Interviewer: A glutamine sits beside a stretch of hydrophobic side chains on our target, a HEPN domain-containing protein from Pseudomonadota.

The target sequence is MYEKGRSFVMAGGLVKAYEGHRFVYLHLLCQGLECIGKALLLAHDYGKYEPILRKDFGHDLEVLVAEVDRNAGGPFLSSQSTSELKLLNAYYKRHMLRYGDAGDFNKESLQVCADHLHSDLVNCLTELNEIFATEKGDA

The starting minibinder, 85 residues long, is SNKMVDILKEILDHYAEEVQYIMENGDEDAEEEIEDAMDIGEAISMFFLEILSPEEQREVLAEAKALHPNSPFIQRVIAEFESLQ

A model of the two together, with the target as the first chain:
Amino acid sequence: MYEKGRSFVMAGGLVKAYEGHRFVYLHLLCQGLECIGKALLLAHDYGKYEPILRKDFGHDLEVLVAEVDRNAGGPFLSSQSTSELKLLNAYYKRHMLRYGDAGDFNKESLQVCADHLHSDLVNCLTELNEIFATEKGDA
Amino acid sequence: SNKMVDILKEILDHYAEEVQYIMENGDEDAEEEIEDAMDIGEAISMFFLEILSPEEQREVLAEAKALHPNSPFIQRVIAEFESLQ
Repeated sequence: MYEKGRSFVMAGGLVKAYEGHRFVYLHLLCQGLECIGKALLLAHDYGKYEPILRKDFGHDLEVLVAEVDRNAGGPFLSSQSTSELKLLNAYYKRHMLRYGDAGDFNKESLQVCADHLHSDLVNCLTELNEIFATEKGDA
Repeated sequence: SNKMVDILKEILDHYAEEVQYIMENGDEDAEEEIEDAMDIGEAISMFFLEILSPEEQREVLAEAKALHPNSPFIQRVIAEFESLQ
């Protein structure tokens, strides 16, 4: 779960670096956060979260992050990243759940800023690599 | 293989597994959820395929087909890729 989330954040960074489609970039960041958040829940209490990850959280990133915050006793994301996530999640959860809006996913009209969220996720990966990697060099 | 090849392999596996999960466990909205996942996964996969070499493209798609031989998602990505050749 964590390694998949790390790969999605890195993929988002590559899409941005290659000046790829903005929606693809934003979607990969959201997928990265989803996987990382779910990995943090499993690391906290595997028996509690493993049976409910897909059903109770779906693709709602705000619900997921709220549960991560509860377990940690404090905010996972900065306030700026939380504001960015609120706007992104309106698109992310809606598009994954309702109408086959692939055309909307490919539209360049999406103007949501994600700079703070991207930065927080990259910084998070630096810390989490130590937590999820064994001291035996699990990559 | 390089870092982009590895990332693309994980993307292909993720969406093949996601589509399969919805097919096996989905409710009355399953058809819409499958189409959404397929559309998103195809858009992301085609971006990474475009920047790979022809040899890397063939290798990644052959591996994805071998791992997911009956995946409608993998079949759709291969069909879209071939239509652009």

What evidence do we have for comparing its mutants?

Designer: Structures and binding outcomes alike are predictions, with no measurements behind them.

Interviewer: What happens with binder Phe48 to Ile, in helix 2?

Designer: Computed binding goes down sharply. Phe48 rests against target Ala11, Leu14 and Val15, whereas the mutant cannot be placed reliably. Isoleucine is hydrophobic too, but probably cannot cover that patch as the ring does.

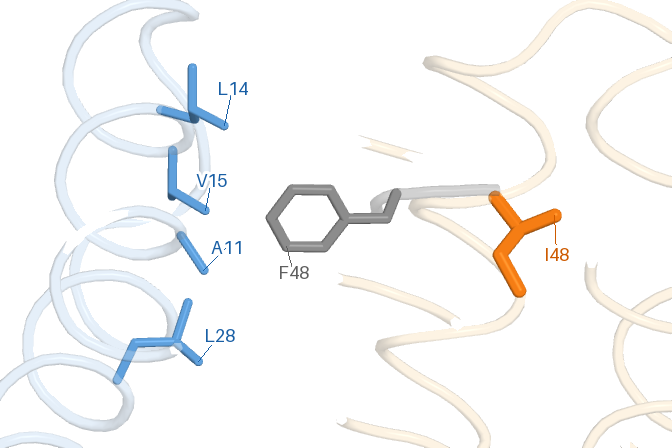
Phe48 to Ile, overlaid on the earlier pose near target Ala11, Leu14 and Val15, with the old side chain gray, the new orange and target residues blue. Here and below, any dashes link polar atoms that lie close in one sampled model; the text counts only contacts that most of the models share.

Interviewer: And binder Asp36 to Val, on the same helix?

Designer: Predicted binding is about the same. Both side chains only graze the target around His95 and Met96, so there may be little to lose. Asp36 stays.

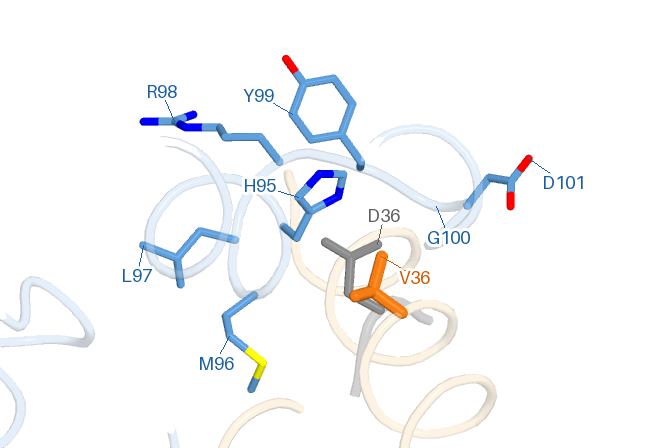
Asp36 to Val, near target His95, Met96 and Arg98.

Interviewer: What about Asp36 to His?

Designer: The predicted effect is neutral again. Histidine lies more closely against target His95 and Arg98, but that contact brings no evident advantage, and it is not kept.

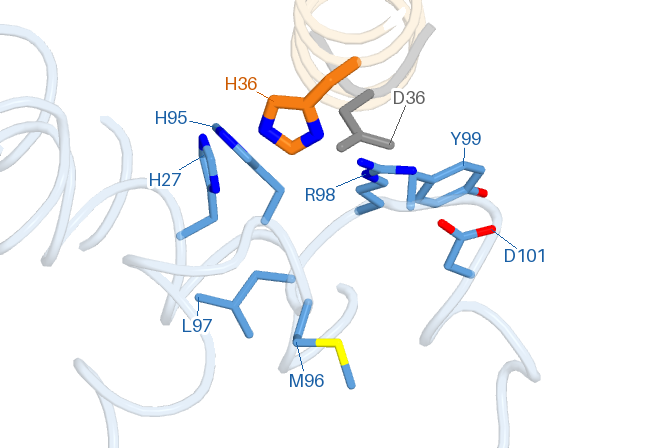
Asp36 to His, near target His95 and Arg98.

Interviewer: How does binder Phe47 to Ile fare?

Designer: It is predicted to weaken binding. The ring reaches from helix 2 to target Val15 and Gly20, and without it the binding pose is uncertain. A shorter, branched side chain may fit that surface poorly.

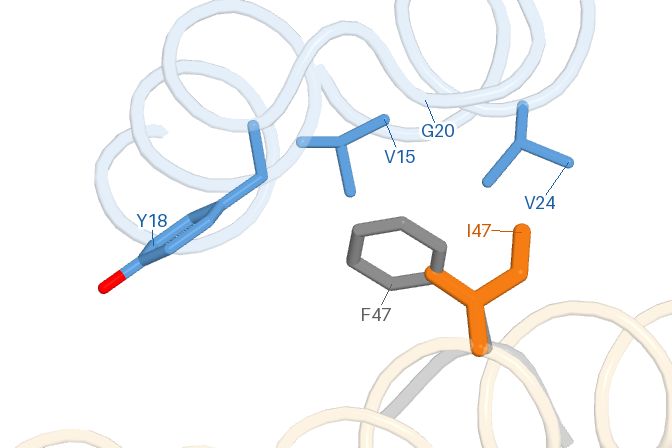
Phe47 to Ile, with target Val15, Tyr18 and Gly20.

Interviewer: In helix 1, what does binder Glu10 to Ser do?

Designer: That gives a predicted loss. Glutamate hydrogen-bonds to target Ser7, and serine is perhaps too short to reach, though the mutant has no dependable pose to confirm this.

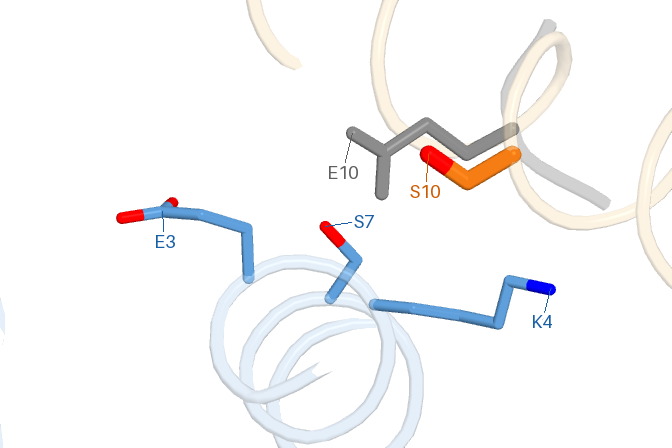
Glu10 to Ser, with target Glu3, Lys4 and Ser7.

Interviewer: And the charge reversal in helix 2, binder Glu32 to Lys?

Designer: Computed binding hardly moves. Glutamate only brushes target Arg98, and lysine finds no lasting partner. The starting sequence remains the best design so far.

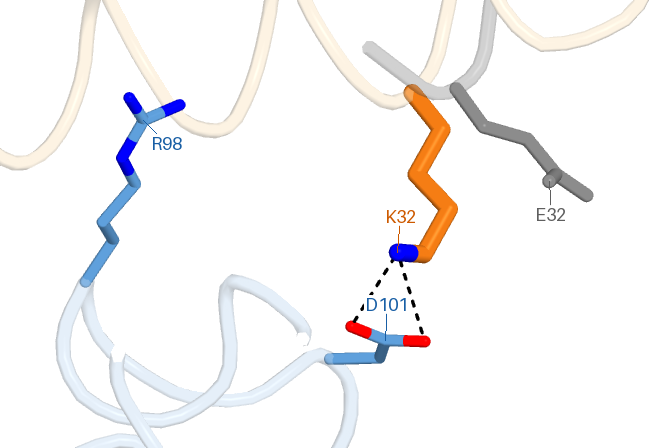
Glu32 to Lys, near target Arg98 and Asp101.

Interviewer: What about binder Glu10 to Met?

Designer: The predicted effect is positive. The hydrogen bond to target Ser7 gives way to packing against Lys4, Ser7 and Phe8, suggesting that a long, nonpolar side chain suits this spot. Binder His14 also gains a hydrogen bond to target Lys4, while binder Glu17 loses its salt bridge to that lysine and binder Ile11 leaves target Phe8. The methionine carries forward.

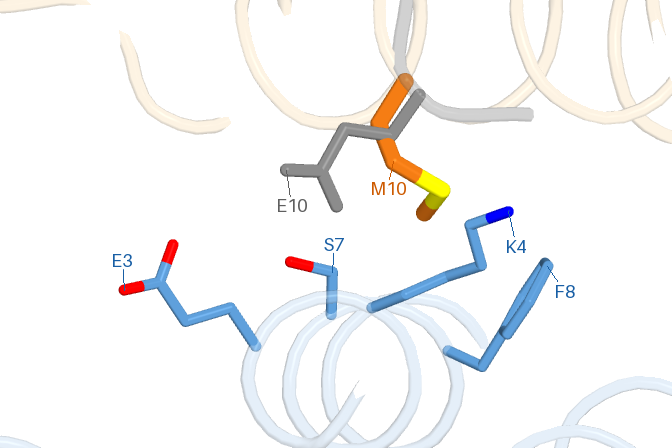
Glu10 to Met, with target Lys4, Ser7 and Phe8.

Interviewer: On that background, what does binder His14 to Met do?

Designer: It brings a large predicted loss. This helix 1 histidine hydrogen-bonds to target Lys4 and Gln31 and leans against Lys4 and Phe8. The mutant has no trustworthy pose, plausibly because methionine offers neither the ring nor its polar nitrogens.

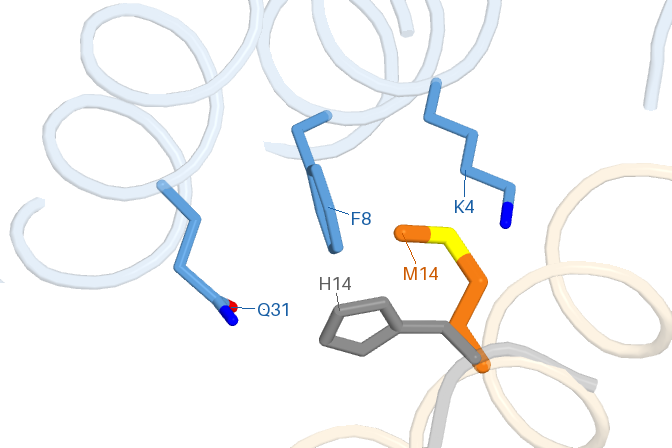
His14 to Met, with target Lys4, Phe8 and Gln31.

Interviewer: How about binder Ile40 to Tyr, in helix 2?

Designer: Computed binding goes down. Either residue contacts target His27 and Tyr99, but in the mutant, binder Phe47 and Ile51 lose their packing against target Tyr18. The bulkier ring may shift the helix, and Ile40 stays.

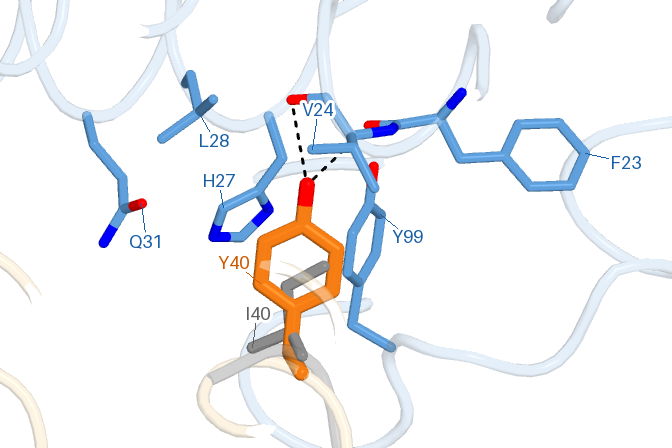
Ile40 to Tyr, near target Val24, His27 and Tyr99.

Interviewer: And one turn along, binder Ile44 to Gln?

Designer: This mutation is predicted to strengthen binding. Glutamine keeps the contact with target Leu28 and adds a hydrogen bond to Gln31, apparently suiting a spot where nonpolar and polar surfaces meet. Binder Asp36 and Asp39 gain salt bridges to target Arg98, and binder Ala43 meets target Tyr99. In exchange, binder His14 and Tyr15 lose hydrogen bonds to target Gln31 and His27 respectively, and binder Ile51 eases off target Tyr18. This becomes the best design so far.

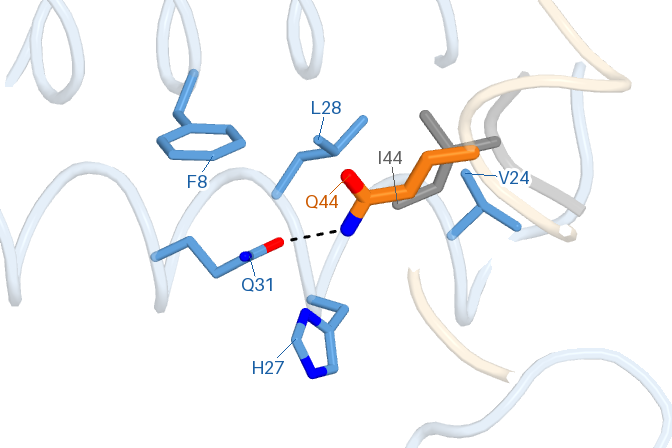
Ile44 to Gln, with target His27, Leu28 and Gln31.

Interviewer: What comes of binder Glu17 to Asp, in helix 1?

Designer: Predicted binding is essentially unchanged. Glu17 now only skims target Lys4, so the shorter aspartate, with no stable contact, probably gives up little. Glutamate is retained.

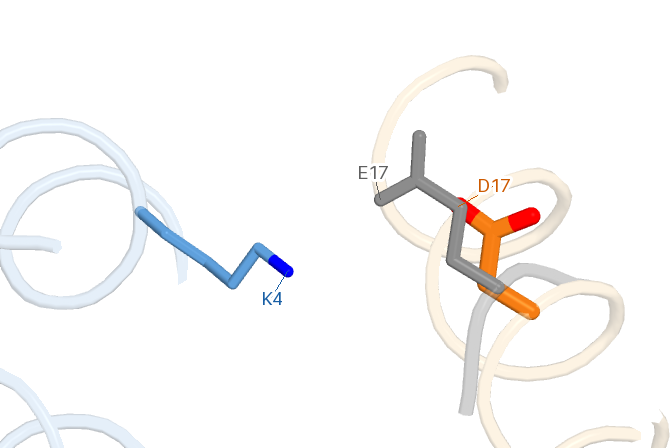
Glu17 to Asp, beside target Lys4.

Interviewer: And binder Phe47 to Val?

Designer: The predicted effect is negative. The ring spans target Val15, Tyr18 and Gly20, while valine meets Val24 instead. Binder Ile51 regains target Tyr18, but binder Ala43 loses target Tyr99. As with isoleucine here, a small branched side chain seems unable to replace the ring.

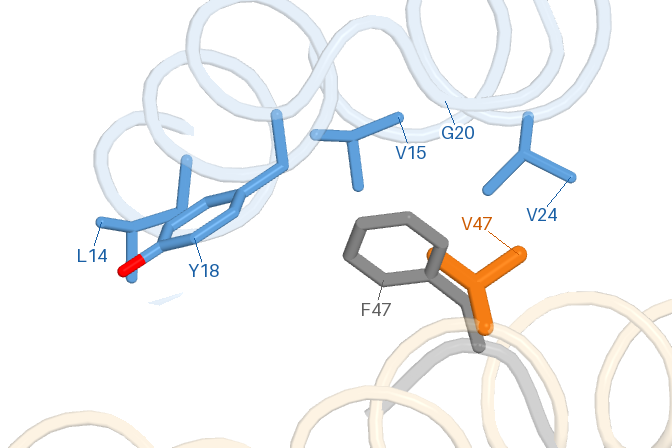
Phe47 to Val, with target Val15, Tyr18, Gly20 and Val24.

Interviewer: Further along helix 2, what about binder Ile51 to Arg?

Designer: Computed binding goes up, and Arg51 is kept. Both residues make only glancing contact with target Tyr18, so the contacts do not explain the gain.

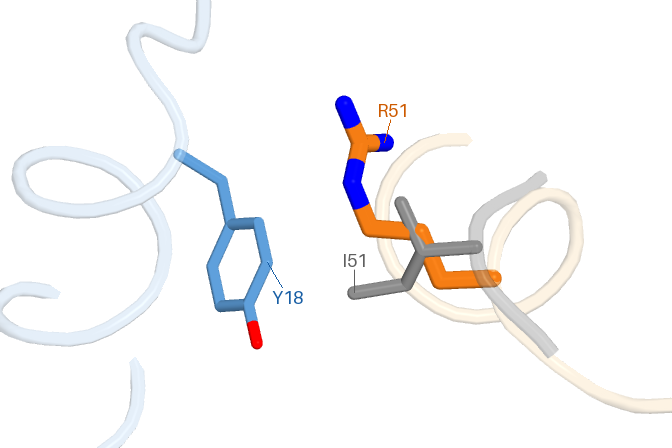
Ile51 to Arg, beside target Tyr18.

Interviewer: What does binder Tyr15 to Met do in helix 1?

Designer: It gives a predicted gain and carries forward. Tyrosine hydrogen-bonds to target Gln31, which methionine scarcely reaches. However, binder Glu18 gains a hydrogen bond to target His59, and binder Ile40 settles against target Val24. The benefit may be indirect, with a slimmer, flexible side chain letting its neighbours fit.

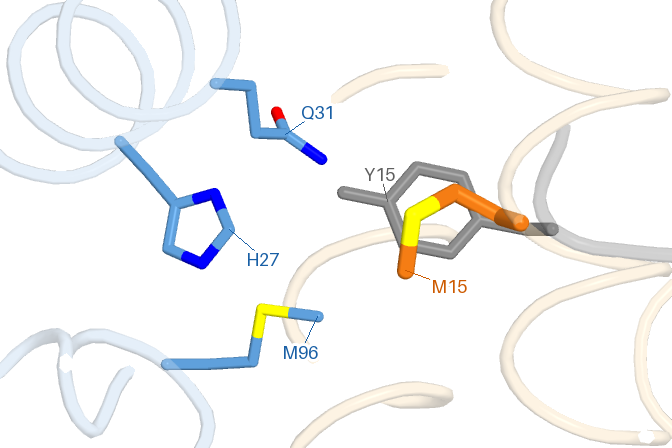
Tyr15 to Met, with target His27, Gln31 and Met96.

Interviewer: How does binder Phe48 to Ile fare on this background?

Designer: It is again predicted to weaken binding. Isoleucine holds none of the ring's contacts with target Ala11, Leu14 and Val15, and binder Met4 loses target Tyr18. The other mutations apparently do not make the ring dispensable.

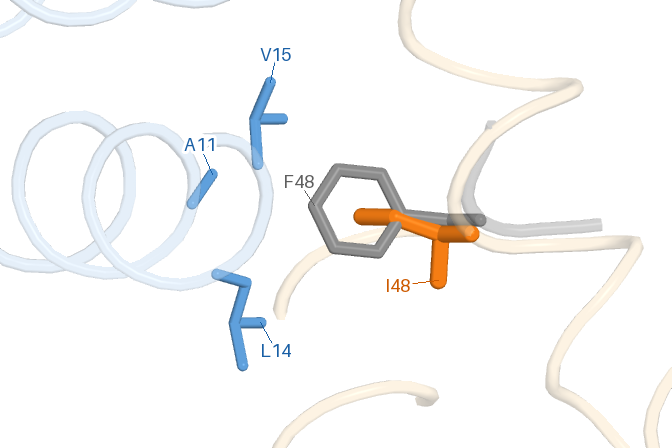
Phe48 to Ile, with target Ala11, Leu14 and Val15.

Interviewer: And binder Lys3 to Arg, early in helix 1?

Designer: Computed binding stays about level. Both long, positively charged side chains lie against target Met10 and seem interchangeable, so Lys3 remains.

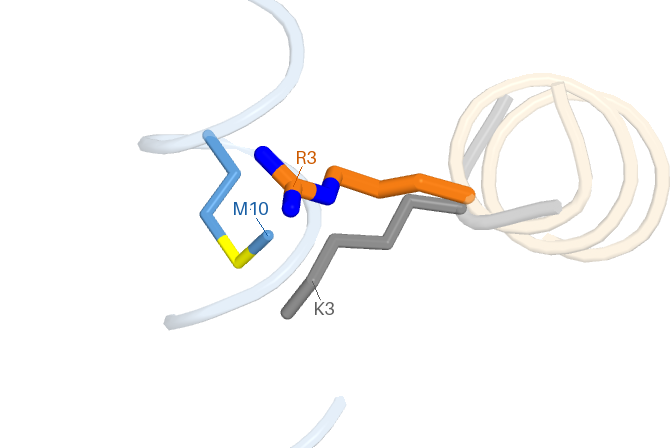
Lys3 to Arg, beside target Met10.

Interviewer: Which design comes out best overall?

Designer: The one combining Glu10 to Met, Tyr15 to Met, Ile44 to Gln and Ile51 to Arg. Its predicted binding is far stronger than the starting design's, and its interface is modelled with confidence.

Its sequence is SNKMVDILKMILDHMAEEVQYIMENGDEDAEEEIEDAMDIGEAQSMFFLERLSPEEQREVLAEAKALHPNSPFIQRVIAEFESLQ

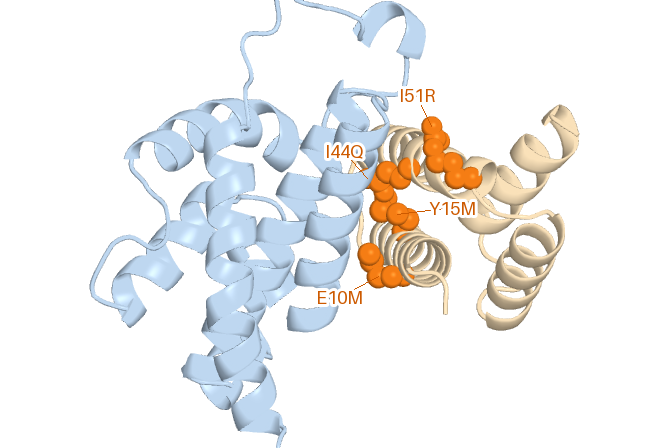
The whole final complex, with the target pale blue, the binder pale orange and side chains that differ from the start as orange spheres.

Interviewer: So what does this target want from a binder?

Designer: The predictions favor phenylalanines at binder positions 47 and 48, covering the target's hydrophobic patch around Ala11, Leu14, Val15 and Tyr18. Against target Lys4 and Phe8, they favor a long, nonpolar methionine at binder position 10 and a histidine at 14 that both packs and hydrogen-bonds. Near target His27, Leu28 and Gln31, they prefer binder Gln44 for its hydrogen bonds and packing, with isoleucine at 40 and methionine at 15 rather than tyrosines. Arginine is favored at 51, for no clear structural reason.

At the edges, binder Glu18 pairs with target Arg54, and binder Glu32 and Asp36 with target Arg98, though the mutations at 32 and 36, made before those bridges appear, have little predicted effect. The things to avoid, by these predictions, are smaller branched residues at binder positions 47 and 48, serine at 10, methionine at 14 and tyrosine at 40.